Designing a minibinder for an Aeromonas Hpt domain

A tyrosine on one of the target's helices lies against a cluster of aromatic side chains from the starting binder. The target is an Hpt domain-containing protein from Aeromonas, and the binder is a helical miniprotein of 90 residues.

Target sequence: MSIHNKIMDIASTRDVFTSHPLPLLNKAFVIETLGGDERLIKTLLSQYLISTPAYEQALRTAIECEDWEAIASAAHSLRNSLLYFGSRYLEEKIIDLECAALHVAMIRNSAQPIDERAGVYVSLFSGAIMKLISALNIEIEQWLALIKNGREIFQ

Starting binder: PSRERVEELAEKVRALISVIREVKSGTDDPEHRARLQRFLNIQSEVLRRLEKILEEGDDSEETDRLYRILKFRLYAIAFNLLDLIEEIEQ

Folding the sequences together gives this model.
Amino acid sequence: MSIHNKIMDIASTRDVFTSHPLPLLNKAFVIETLGGDERLIKTLLSQYLISTPAYEQALRTAIECEDWEAIASAAHSLRNSLLYFGSRYLEEKIIDLECAALHVAMIRNSAQPIDERAGVYVSLFSGAIMKLISALNIEIEQWLALIKNGREIFQ
Amino acid sequence: PSRERVEELAEKVRALISVIREVKSGTDDPEHRARLQRFLNIQSEVLRRLEKILEEGDDSEETDRLYRILKFRLYAIAFNLLDLIEEIEQ
Repeated sequence: MSIHNKIMDIASTRDVFTSHPLPLLNKAFVIETLGGDERLIKTLLSQYLISTPAYEQALRTAIECEDWEAIASAAHSLRNSLLYFGSRYLEEKIIDLECAALHVAMIRNSAQPIDERAGVYVSLFSGAIMKLISALNIEIEQWLALIKNGREIFQ
Repeated sequence: PSRERVEELAEKVRALISVIREVKSGTDDPEHRARLQRFLNIQSEVLRRLEKILEEGDDSEETDRLYRILKFRLYAIAFNLLDLIEEIEQ
């Protein structure tokens, strides 16, 4: 039956759920933004890796509590923490999440009928974004290691 | 949002409307048919709003947020439709 396949094709602007462009980290953008300053770049990457567990935990807690406003707030914070990495793909998805979570919150607060399971979709989308953030963090860890070992060229 | 992105989304909404109608035409359970009609009503409104964006050509931040909400509604309904089809087939 082609109906299931049609829906999967439509729903599978699946770039978040199945695959994503690699790399997520835009090294050229980071280098240009920080003027090729190796010490500043190391500091940015290190401080980000120290702070990101708290951002991830905030989002995870919001999902578990089904707190749509908190999901939007956590998404906003994550977006801000990622600005220096030039990951337009991930930034777009985080903006999508923030907008979706605020919309679900608005509908629930208005006591209007809402889409069946719209909140379930926001929760699943949030989880997919957390996987993308984990992938970015691996890229950042790898790059930081190269920089510390003197194996990276800055131009 | 770019005109191309809005047009692409509108085509997806039209495609989903067609699929919902097809599923509804093959379904006899009144409760399932009511849920499918609700999906149709939501997607019809989404399409109408997307066509309005195309007509006005506005690229403001407010229009961009509306575009993202409409995109979300498409994907949420598609997700719910897959669940409903599985339920119907049981």

Nothing here is measured in a lab: every structure and outcome is computed. Each round makes swaps in the best binder so far, called the template, and is judged against it. At the start, the binder's third helix supplies most of the interface, including the contacts with that tyrosine, Y121, while its first helix lies along target I3, K6, I7 and I10.

Round 1. What does F72P+L74R do, given that binder F72 nestles among target A100, H103, V104, A118, Y121 and V122, and binder L74 rests on target I10? Prediction: Binding is far weaker, and the template stays. The variant cannot be placed reliably on the target. Proline probably disrupts the helix while removing a well-enclosed ring, and arginine brings charge to a nonpolar contact. Either could be responsible.

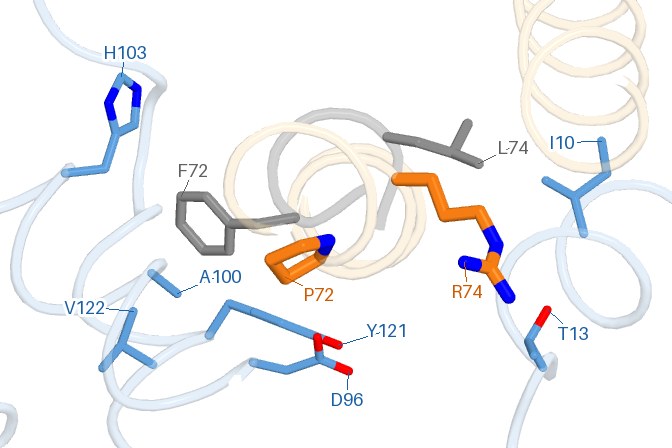
F72P+L74R is overlaid on the template's pose near target I10, H103 and Y121, with old side chains gray, new ones orange and target residues blue. In every panel, a dashed line is a polar contact in that particular model; the text goes by what most predictions agree on, which may be fewer bonds.

Round 2. How does L74F fare alone, replacing the leucine against target I10 with a ring? Prediction: Binding weakens, so the swap is dropped. F74 touches target I10 and A11, and binder Y75 gains a hydrogen bond to the A11 backbone, but binder L16 loses its contact with I10. The larger ring may disturb the packing that the binder's helices share there.

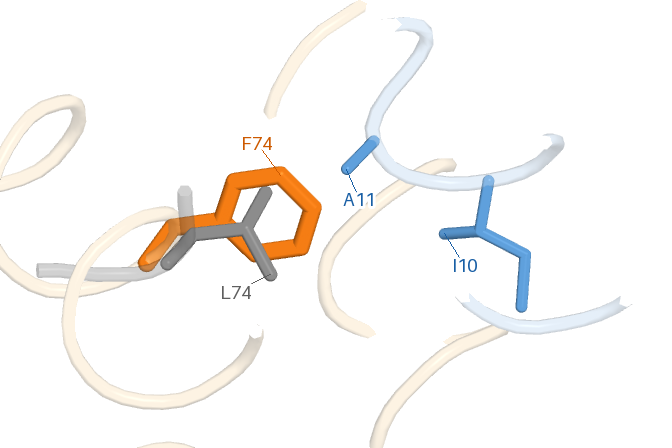
L74F is shown with target I10 and A11.

Round 3. What about I42F+L74F, which repeats the swap beside target I10 and alters a second-helix isoleucine with no consistent target contact? Prediction: Binding is about the same, and neither swap is kept. F74 again reaches target I10 and A11, binder L16 again loses I10, and F42 finds no lasting partner. I42F may offset the cost of L74F, but the contacts do not show how.

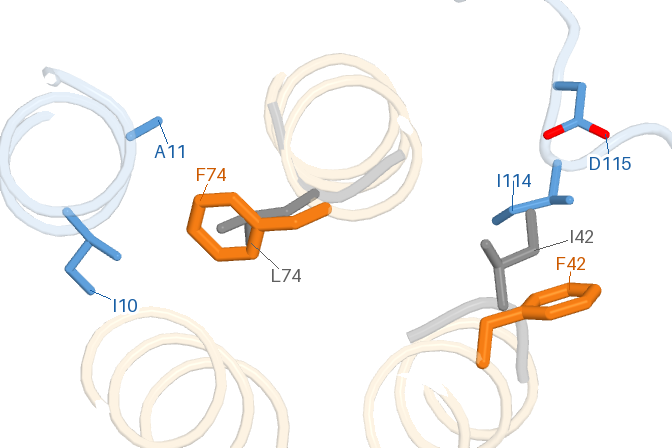
I42F+L74F is shown with target I10, A11, I114 and D115.

Round 4. Does E86D matter, shortening a binder glutamate that has no regular contact with the target? Prediction: Binding is essentially unchanged, and the template keeps E86. D86 forms a hydrogen bond to target H4. At the interface's edge, such a bond may do little more than replace one to water.

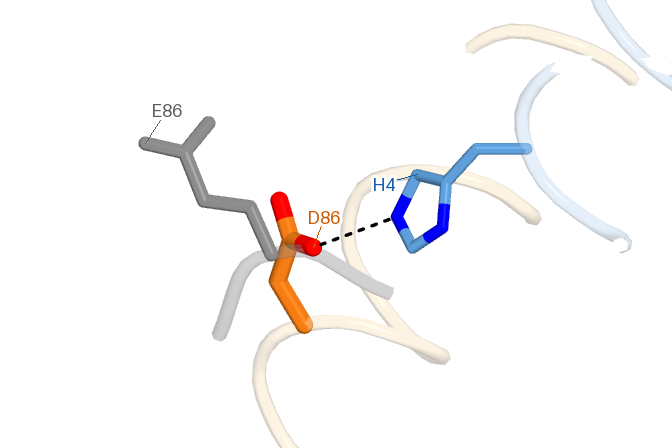
E86D is shown with target H4.

Round 5. What follows from Y75F+I77V+F79M+N80Q? Binder Y75 touches target A11 and Y121, I77 grazes target D115, F79 lies on target R117, V120, Y121 and L124, and N80 meets R117. Prediction: Binding is stronger, and all these swaps enter the template. F75 packs against target T13, F17, Y121 and F125, and binder F72 also reaches F125. M79 retains Y121, Q80 stays on R117, and V77 has no stable target contact. Losing the hydroxyl may let ring 75 settle among the target's aromatics, though no swap can be credited alone.

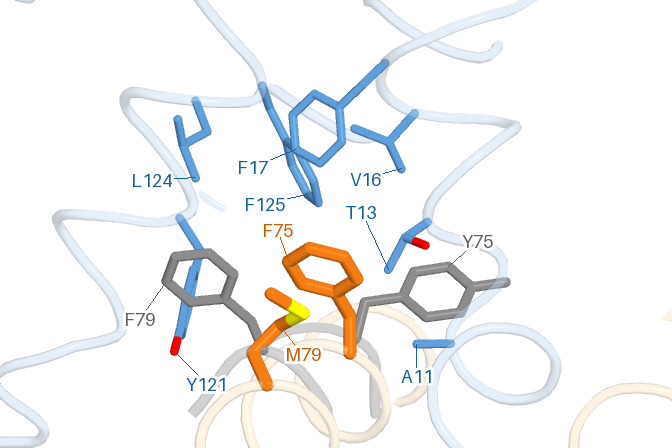
Y75F and F79M are shown with target residues including F17, Y121 and F125.

Round 6. How does I69V+A76V turn out, trimming the binder residue on target H103 and enlarging the one on target Y121? Prediction: The pair strengthens binding and is carried forward. V69 still touches H103, while V76 packs against target A118. Valine may fill space that alanine leaves open, but the two swaps are not tested separately.

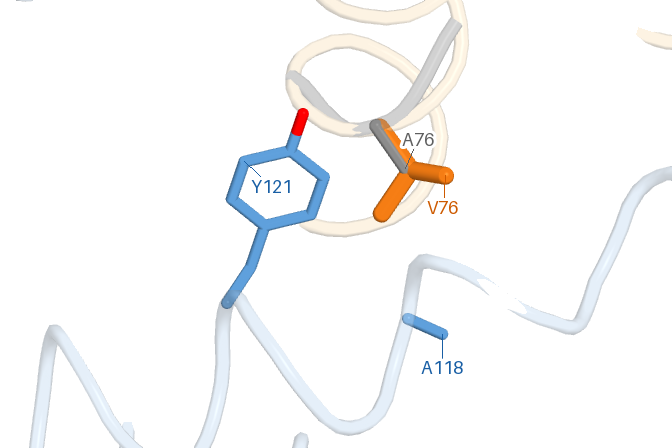
A76V is shown with target A118 and Y121.

Round 7. What happens when F75Y+M79F restores the original rings? Binder F75 currently touches target F17, Y121 and F125, and M79 touches Y121. Prediction: Weaker binding results, so F75 and M79 stay. Y75 returns to target A11 and Y121, F79 meets target T13 and Y121, and binder F72 trades F125 for Y121. This suggests that the F75 and M79 pairing contributes to the gain in round 5, perhaps by allowing access to F125.

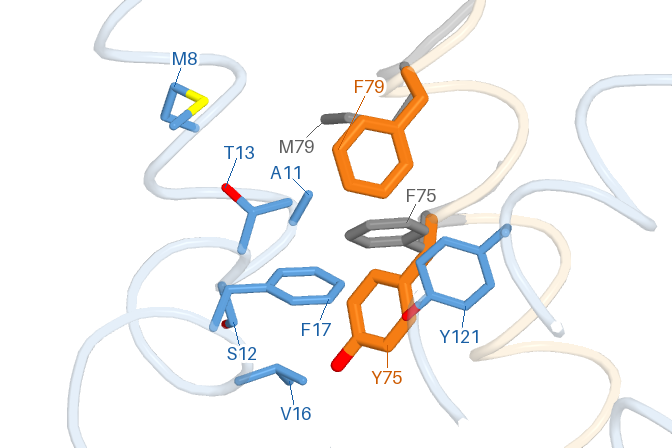
F75Y+M79F is shown with target residues including A11, T13, F17 and Y121.

Round 8. What is the effect of L16I+R68K? Binder L16 leans on target I10, while binder R68 forms salt bridges with target E92 and D96 and lies across I95 and C99. Prediction: Binding becomes much weaker, and both swaps are discarded. No dependable bound arrangement emerges. Lysine keeps the charge but lacks arginine's broad head, which can span neighboring acids, and isoleucine branches closer to the helix backbone. Either change in shape could matter.

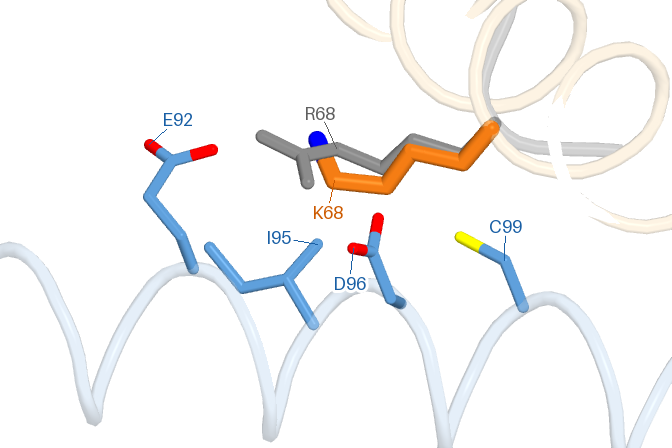
R68K is overlaid on the template's pose with target E92, I95, D96 and C99.

Round 9. How about R68Y+L81T, replacing the arginine that bridges target E92 and D96 along with the leucine on target I7? Prediction: A large drop in binding leaves the template as it is. Y68 covers the same patch and hydrogen bonds to E92, but cannot form salt bridges. Binder K71 picks up a bridge to E92, binder R65 loses target C99, and T81 still touches I7. The missing charge is a plausible cause, as is a smaller, more polar residue against I7.

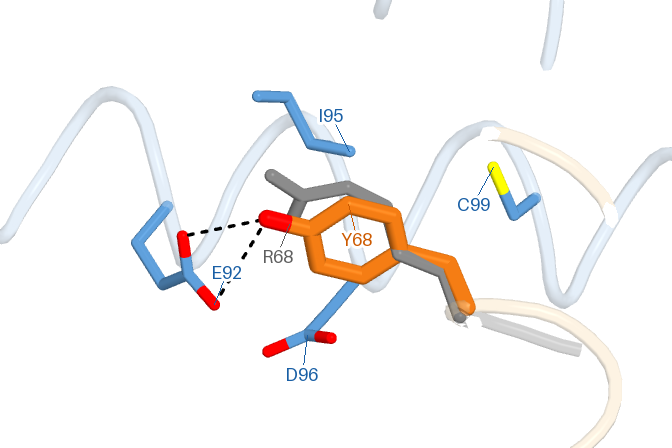
R68Y is shown with target E92, I95, D96 and C99.

Round 10. What does Q80E bring, turning the binder amide beside target R117 into an acid? Prediction: Binding is stronger, and E80 joins the template. It forms a salt bridge with R117 and a hydrogen bond with target Y121, packing against both and against target I114. Binder V76 gains I114, and F72 regains Y121. The swap barely alters size, so the negative charge probably draws this part of the interface together.

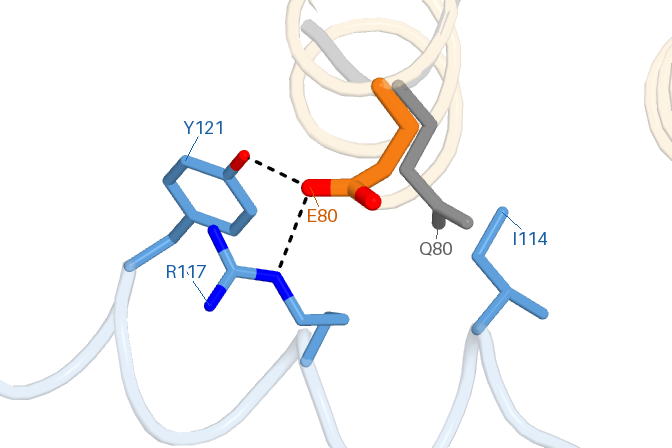
Q80E is shown with target I114, R117 and Y121.

Round 11. Does L82F make a difference where the binder leucine touches target H4, I7 and M8? Prediction: There is no clear change in binding, and L82 remains. F82 keeps H4 and M8 but loses I7. Binder I85 and E86 gain contacts around target H4, while binder D83 loses its salt bridge with target R117. The gains and losses may cancel.

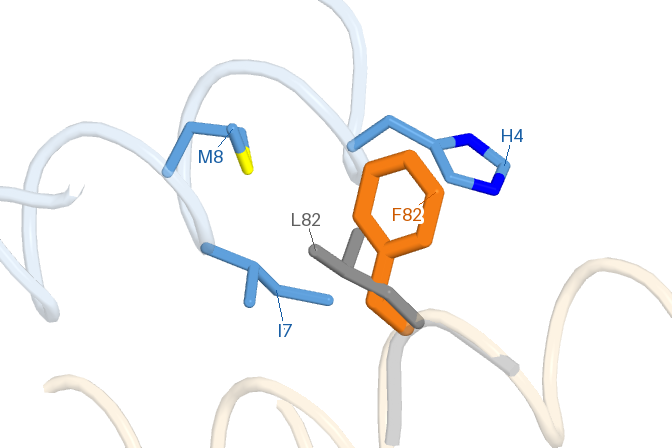
L82F is shown with target H4, I7 and M8.

Round 12. What comes of E22A, given that this binder glutamate now only brushes target I3 and K6? Prediction: Binding holds about level, and the swap is not adopted. A22 makes no sustained target contact. The glutamate's salt bridge with K6 in the starting design has already faded, so there is probably little to lose.

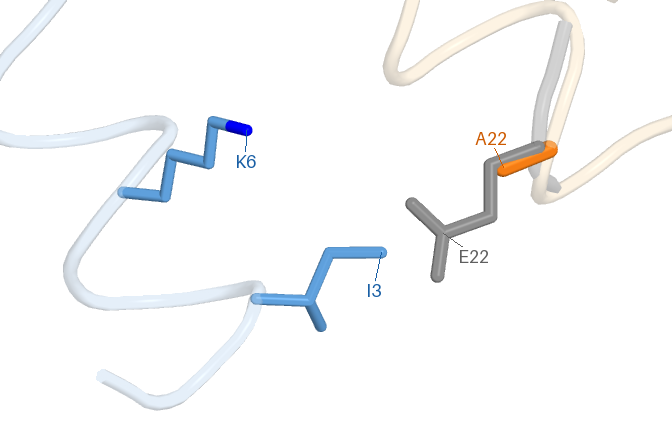
E22A is shown with target I3 and K6.

Round 13. How does E80K fare, reversing the charge of the binder residue that engages target I114, R117 and Y121? Prediction: The reversal weakens binding, so E80 stays. K80 forms a salt bridge with target E116 and a hydrogen bond to the I114 backbone, and still touches R117. However, the bridge to R117 and the bond to Y121 disappear, and binder V76 loses I114. Together with round 10, this suggests that an acid suits the spot and that a different salt bridge is no substitute.

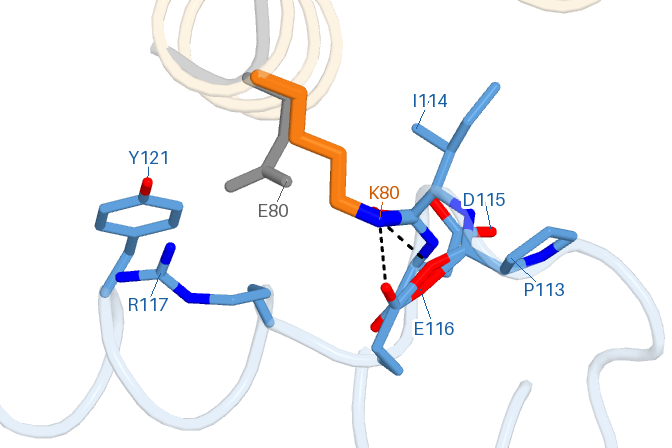
E80K is shown with target residues including I114, E116, R117 and Y121.

Round 14. What results from R68V+F72I+R73H+F75L? Binder R68 bridges target E92 and D96, F72 fills the pocket between target H103 and Y121, R73 skims H103, and F75 touches target Y121 and F125. Prediction: Binding is far weaker, and none of the swaps is kept. V68 makes only packing contacts, I72 misses target V104, V122 and F125, and H73 remains marginal. L75 touches target A11 and Y121 but not F125, and binder E80 loses its hydrogen bond to Y121. Lost charge and a less filled pocket probably contribute, in unknown shares.

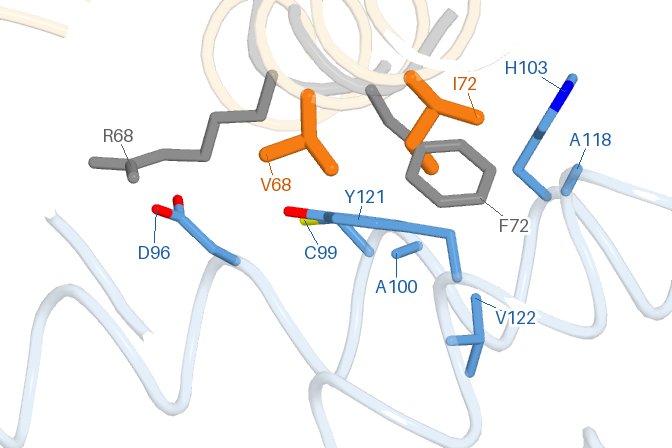
R68V and F72I are shown with target residues including D96, C99, H103 and Y121.

Round 15. What does R5L+V23I+F39L+I85V do? Binder R5 forms a salt bridge with target E92, V23 grazes target I3, F39 rests on target I114, and I85 lightly touches target I3 and I7. Prediction: Binding comes out weaker, and the template is retained. I23 packs on I3 and V85 on target H4, but L5 and L39 lack persistent target contacts. Binder V76 also loses I114, and E80 its packing on target Y121. These losses may outweigh the gains at the edge, though no swap is isolated.

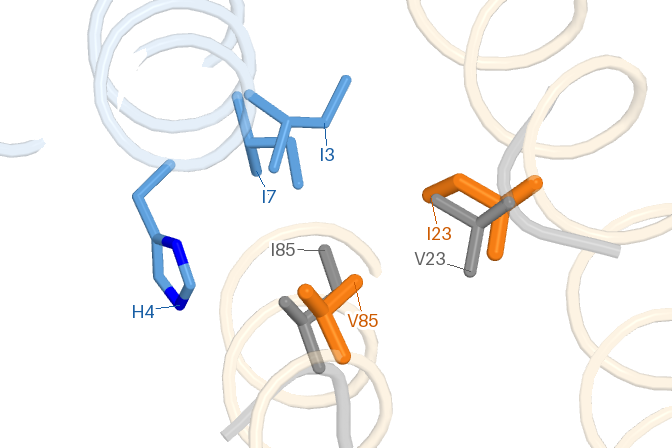
V23I and I85V are shown with target I3, H4 and I7.

The best design is the template from round 10, carrying I69V+Y75F+A76V+I77V+F79M+N80E relative to the start. Its predicted binding is far stronger than the starting binder's, and its interface is modelled with confidence.

Final binder: PSRERVEELAEKVRALISVIREVKSGTDDPEHRARLQRFLNIQSEVLRRLEKILEEGDDSEETDRLYRVLKFRLFVVAMELLDLIEEIEQ

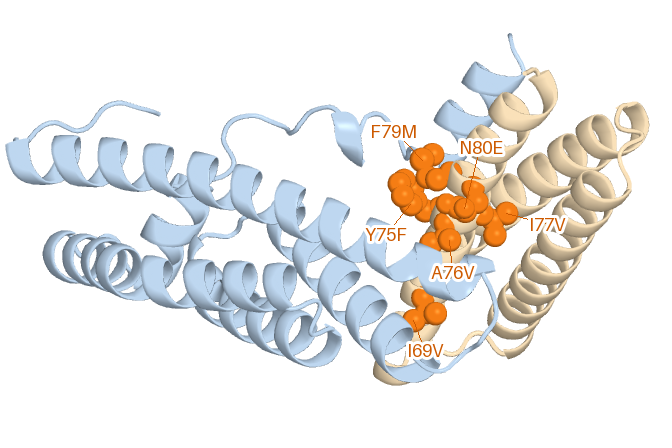
The final complex is shown with the target pale blue, the binder pale orange and side chains that differ from the start as orange spheres.

What does this target want from a binder? The predictions favor nonpolar packing around target Y121, flanked by matched charges. Binder F72 fills the pocket bounded by target H103, Y121 and F125, with F75, V76 and M79 packing alongside and V69 on H103. On one flank, the favored designs keep binder R68 against target E92 and D96, supported by R5 and K71. On the other, glutamate at binder position 80 is predicted to bind more strongly than glutamine or lysine, pairing with target R117 and Y121. Binder leucines 16, 74, 81 and 82 cover the nonpolar strip at target I7 and I10.

The predictions argue against lysine at binder position 80, the Y75 and F79 pairing, and L74F on its own. Every variant that replaces R68 or F72 has far weaker predicted binding, although each carries other swaps too. Single swaps at binder positions 22, 82 and 86 make little predicted difference, even when they add contacts.